# Reshaping a minibinder against ribosomal protein uL10

We start with a minibinder of 64 residues, folded into three helices. Its first helix lies along a largely hydrophobic surface of the target, and the other two reach patches at either end of that site. The target is large ribosomal subunit protein uL10 from Planctomycetota.

Here is the target: MSKYLKGLLQGELERRFAEVSDFVVVDYKGITGNENNEMRGVLKEKGIALSVVKNSAMRRALATLGHEAGASLFLSGPCAVAYGGDSVVDVAREIADWAKKVPAVSLKAAYVDGETLDAAGAQALAKMPSRSELQGQVVQLAMSPGARLAGAVTGPGARLAGCLKSLIETLEKEAA

And here is the starting binder: GDLSFEDQIEILMIIYILYFFFKEKGNKKGLKEAKEAYEEFKEKYKDKNKQMMVIFRIYDKEFQ

In helix 1, the binder's Ile17, Leu18, Phe21 and Phe22 settle against a surface that includes target Val138, Leu141, Cys163 and Leu167. Helix 2 gathers glutamates around target Arg159, while helix 3 meets the strand containing target Glu115 and Leu117.

Every structure and binding outcome here comes from computer prediction rather than measurement.

## 1. Q51W

With Q51W, the binder ends up binding worse in the prediction. Its Gln51 rests on target Leu117 and hydrogen bonds to Asp118, including the backbone. Tryptophan is probably too bulky to reproduce that arrangement, though the mutant cannot be placed reliably. The starting design remains our baseline, the design to beat.

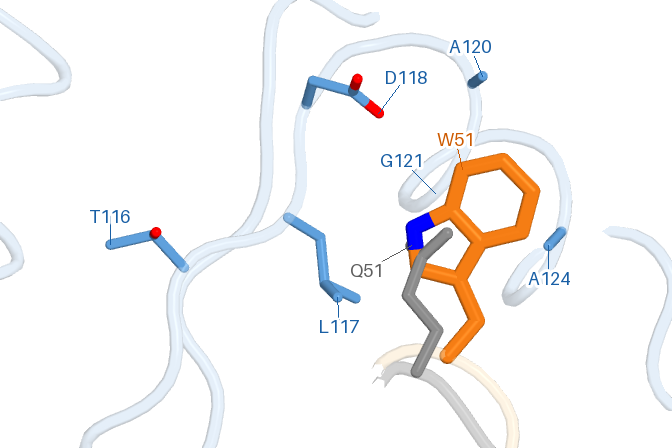
Q51W near target Leu117 and Asp118, with the old side chain gray, the new one orange and target residues blue. Only one of the repeated predictions is pictured each time, with dashes for its possible hydrogen bonds; the text goes by what most predictions agree on, which may be fewer bonds.

## 2. D7M/M13E/I17F/Q51I

If the binder undergoes D7M/M13E/I17F/Q51I, its complex is expected to form far less readily. In the baseline, Met13 touches target Pro129, and Ile17 fits against target Gln137, Val138 and Leu141. Adding charge and bulk there, while removing the binder's Gln51 amide, could all hurt, but no dependable structure emerges.

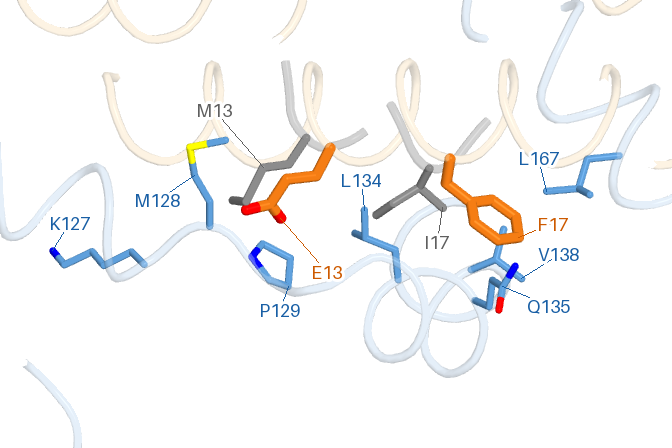
I17F and M13E beside target Pro129, Leu134 and Val138.

## 3. I14V/Y16F/I17Q/F41W

Modelled binding after I14V/Y16F/I17Q/F41W moves downward from the baseline. Each original residue touches the target, with Ile14 on target Arg148 and Phe41 on target Pro156. A polar glutamine in the hydrophobic seat of binder Ile17 is one suspect, although the mutant's placement is uncertain.

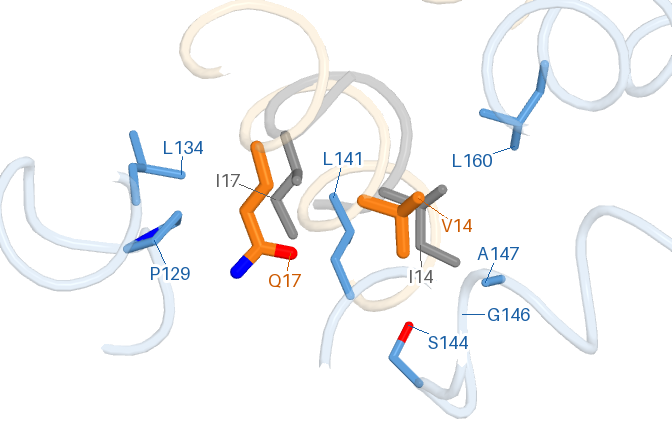
I17Q and I14V with target Leu134, Leu141 and Ala147.

## 4. Y16Q/E24A/K50Y/V54M

As for Y16Q/E24A/K50Y/V54M, predicted binding ends up worse. The binder gives up the Tyr16 ring that lies on target Pro129 and Leu134, and the Lys50 charge that pairs with target Glu115. Either loss might matter, but we have no trustworthy new contacts to inspect.

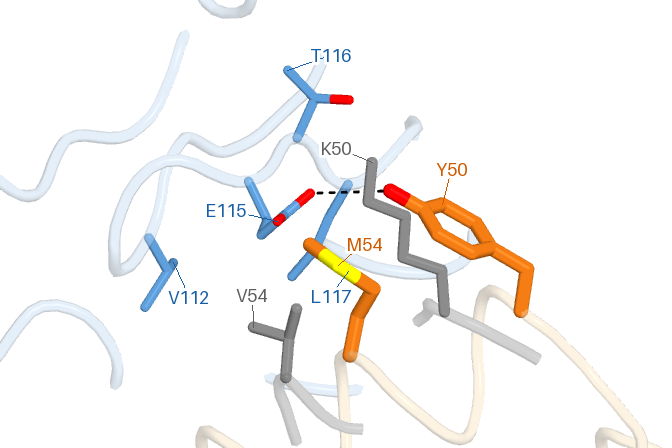
V54M and K50Y beside target Val112, Glu115 and Leu117.

## 5. E33N

With E33N, the complex is predicted to form far more readily. Notice that the binder gives up a salt bridge to target Arg159, and Asn33 only grazes target Arg159 and Cys163. Elsewhere, binder Tyr16 picks up target Met128 and binder Ile55 picks up target Leu125, while some other packing is lost.

The local contacts don't explain the gain. Perhaps removing a charge eases repulsion from the binder's own Glu36 and Glu40. We carry E33N forward as the baseline.

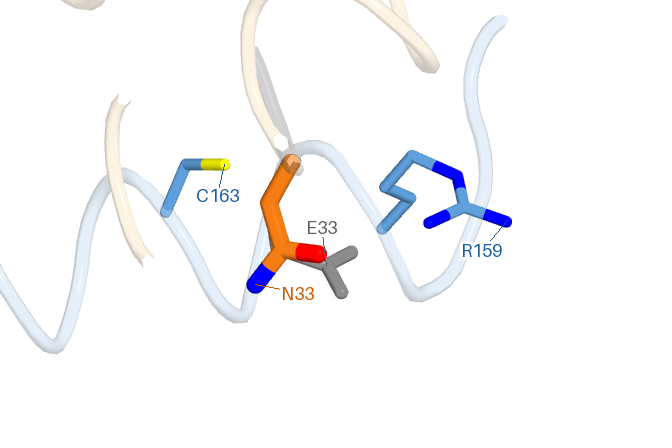
E33N near target Arg159 and Cys163.

## 6. F20L

Computed binding after F20L moves neither up nor down to speak of. Binder Phe20 covers target Leu134, Gln135 and Val138; leucine keeps Leu134 and reaches target Arg131. A smaller hydrophobic side chain seems sufficient, but with no clear gain, Phe20 stays.

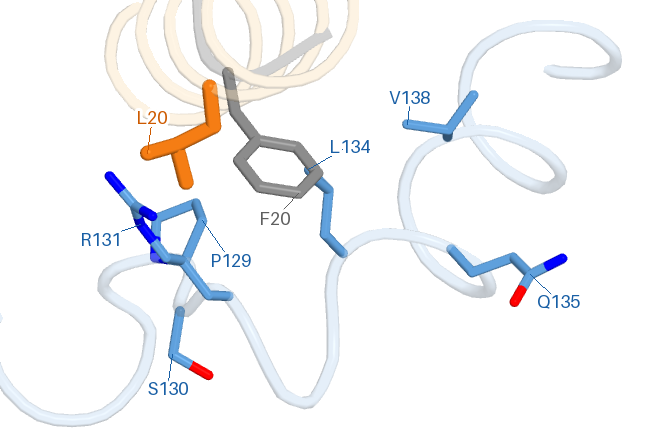
F20L among target Arg131, Leu134, Gln135 and Val138.

## 7. E40Q

As for E40Q, the binder ends up with weaker predicted binding. Its salt bridge to target Arg159 gives way to simple contact with target Pro156. Glutamine is about the size of glutamate, so the charge is probably what counts. Acids facing the same arginine, then, need not be equally useful. We keep Glu40.

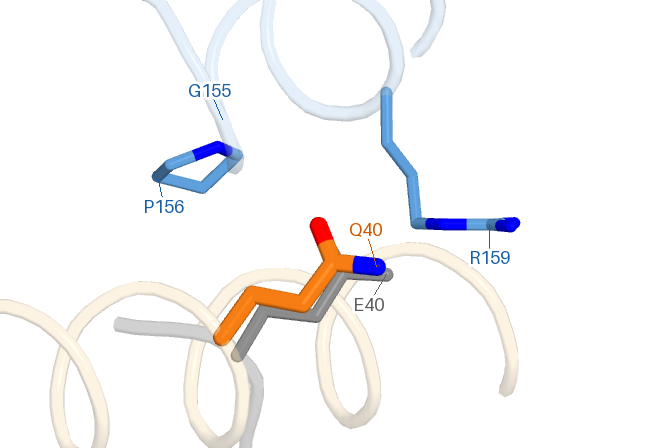
E40Q beside target Pro156 and Arg159.

## 8. F22M/N27R/A34D/A37E

If the binder takes on F22M/N27R/A34D/A37E, we expect its complex to form far less readily. Baseline Phe22 leans on target Cys163 and Ser166, and Ala37 on target Arg159. Losing the ring or crowding helix 2 with acids could be responsible; the prediction settles on no clear arrangement.

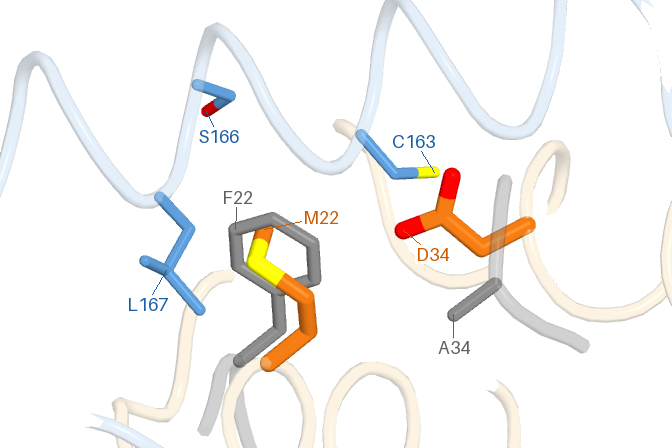
F22M and A34D, laid onto the earlier design's pose, near target Cys163, Ser166 and Leu167.

## 9. F20N/A37L/I55L/E62R

Predicted binding after F20N/A37L/I55L/E62R moves sharply downward. Binder Asn20 keeps target Leu134 but loses Gln135 and Val138, and position 55 shifts from target Leu125 to Ala124. Binder Leu37 adds target Leu160, while Arg62 still touches target Met128. The polar residue at 20 is a plausible cause, but nothing isolates it.

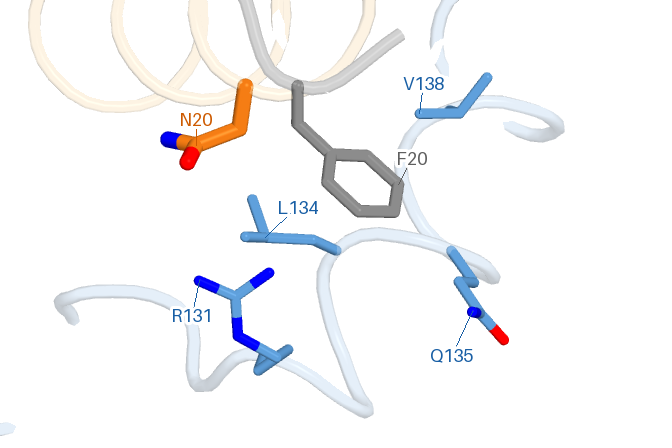
F20N with target Leu134, Gln135 and Val138.

## 10. I11E/F22S/K44Q/E62M

With I11E/F22S/K44Q/E62M, the binder ends up binding worse in the model. Its Ser22 no longer holds target Cys163 and Ser166, and Glu11 brings a charge near target Ala152, Pro156 and Leu160. Both look like poor matches for a mostly nonpolar surface.

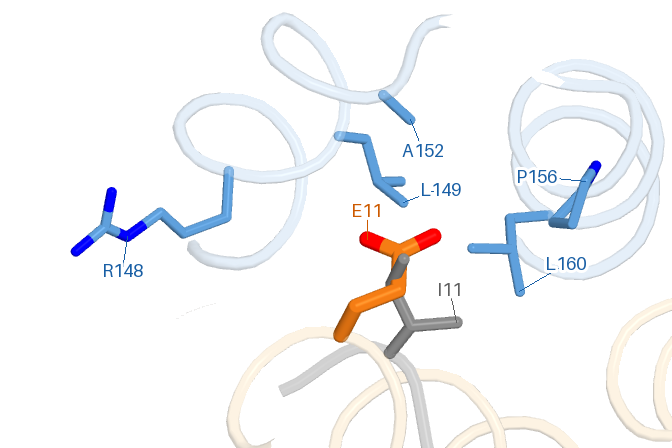
I11E near target Ala152, Pro156 and Leu160.

## 11. N33Y

If the binder undergoes N33Y, its complex is predicted to form about as readily. Tyrosine lies against target Gly157 and Ala158, yet the added contact brings no clear benefit. Very different neutral residues do equally well, which suggests that losing the glutamate is what matters here. Asn33 stays.

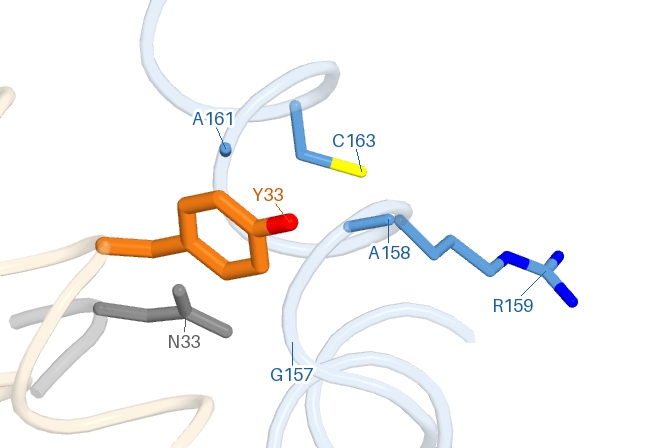
N33Y beside target Gly157, Ala158 and Arg159.

## 12. G1T/I17S/E40Q/V54Y

Modelled binding after G1T/I17S/E40Q/V54Y falls far below the baseline. We know E40Q is unfavorable alone. Serine also removes hydrophobic bulk facing target Val138, and tyrosine may crowd the place of binder Val54 against target Val112, Glu115 and Leu117. Without a reliable pose, that remains inference.

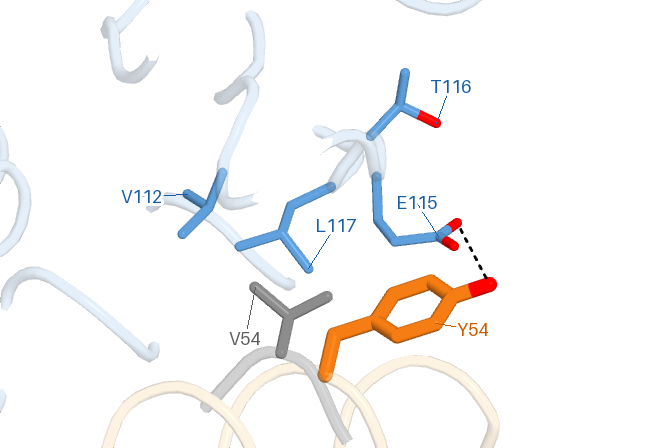
V54Y against target Val112, Glu115 and Leu117.

## 13. D7E/G30D/A37L/Q51N

As for D7E/G30D/A37L/Q51N, predicted binding ends up better. Binder Asp30 makes a hydrogen bond to target Ser166, and Leu37 spreads beyond target Arg159 onto Pro156 and Leu160. Binder Asn51 preserves the hydrogen bonds to target Asp118 and adds contact with Gly121. Position 7 still makes no lasting contact.

No single mutation can take the credit, and remember that A37L also appears in the much poorer mutant 9. The whole set goes forward into the baseline.

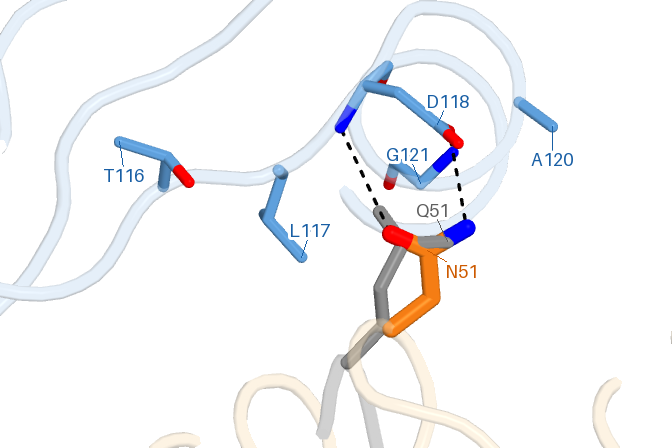
Q51N with target Leu117, Asp118 and Gly121.

## 14. E10W/L18V/L37Y/I58L

With E10W/L18V/L37Y/I58L, the complex is expected to form less readily. The binder's shorter Val18 loses target Leu141 and Leu167, Tyr37 trades target Pro156 and Arg159 for Gly157, and Leu58 loses target Leu125. Thinner packing seems the likely cost.

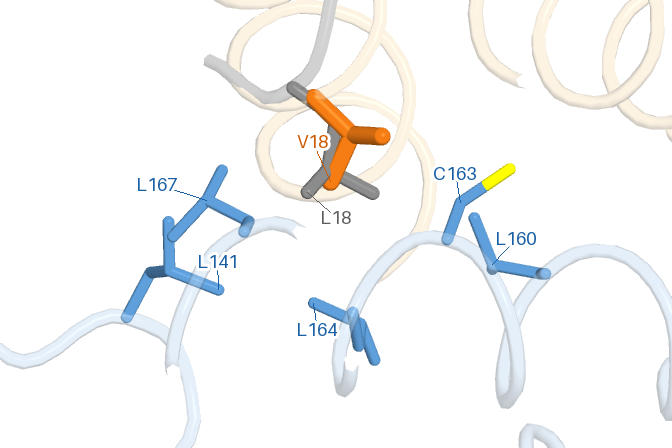
L18V among target Leu141, Cys163, Leu164 and Leu167.

## 15. K61R

Computed binding after K61R stays roughly level with the baseline. Either side chain forms a salt bridge to target Asp113, so the positive charges appear interchangeable. We keep Lys61.

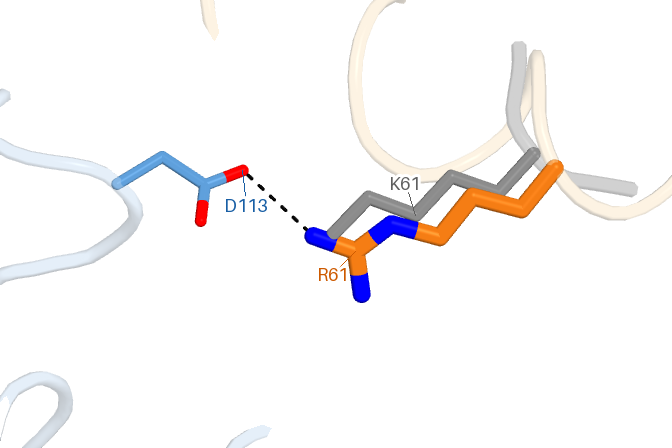
K61R beside target Asp113.

## 16. E6V/I15V/L18V/I55L

As for E6V/I15V/L18V/I55L, the binder ends up with far worse predicted binding. Its Val6 cannot keep the salt bridge to target Lys127, Val18 only brushes the patch that leucine fills, and Leu55 loses target Leu117 and Ala124. Even conservative swaps may add up when they change shape. The baseline stands.

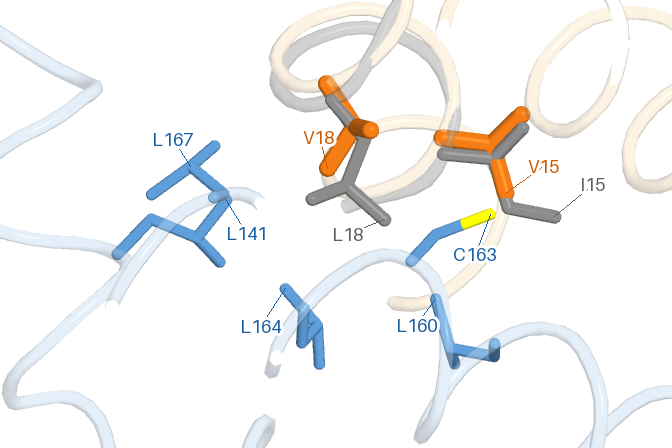
L18V and I15V near target Leu141, Leu160, Leu164 and Leu167.

## What this target wants from a binder

Our best design is mutant 13, which carries D7E/G30D/E33N/A37L/Q51N relative to the start. It is predicted to bind far better than the starting design, with a confidently modelled interface.

Here is its sequence: GDLSFEEQIEILMIIYILYFFFKEKGNKKDLKNAKELYEEFKEKYKDKNKNMMVIFRIYDKEFQ

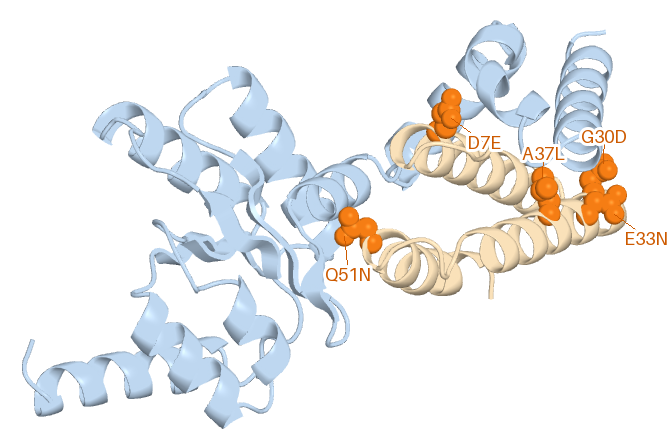
The whole final complex, with the target pale blue, the binder pale orange and side chains that differ from the start as orange spheres.

The predictions favor a full hydrophobic face on helix 1, with binder Ile17, Leu18, Phe21 and Phe22 covering the surface around target Val138, Leu141, Cys163 and Leu167. Binder Tyr16 extends that face, and position 20 accepts phenylalanine or leucine.

On helix 2, they favor a neutral residue at 33 and an acid at 40 facing target Arg159, both supported by single mutations. Binder Asp30 and Leu37 fit well, though their support comes only as part of a group. On helix 3, they favor an amide at 51 for target Asp118, with binder Val54, Ile55 and Ile58 packed alongside. Either lysine or arginine at 61 pairs with target Asp113.

The predictions argue against glutamate at 33, glutamine at 40 and tryptophan at 51. More tentatively, since those mutations come in groups, they argue against shrinking the central hydrophobic residues of helix 1 or making them polar.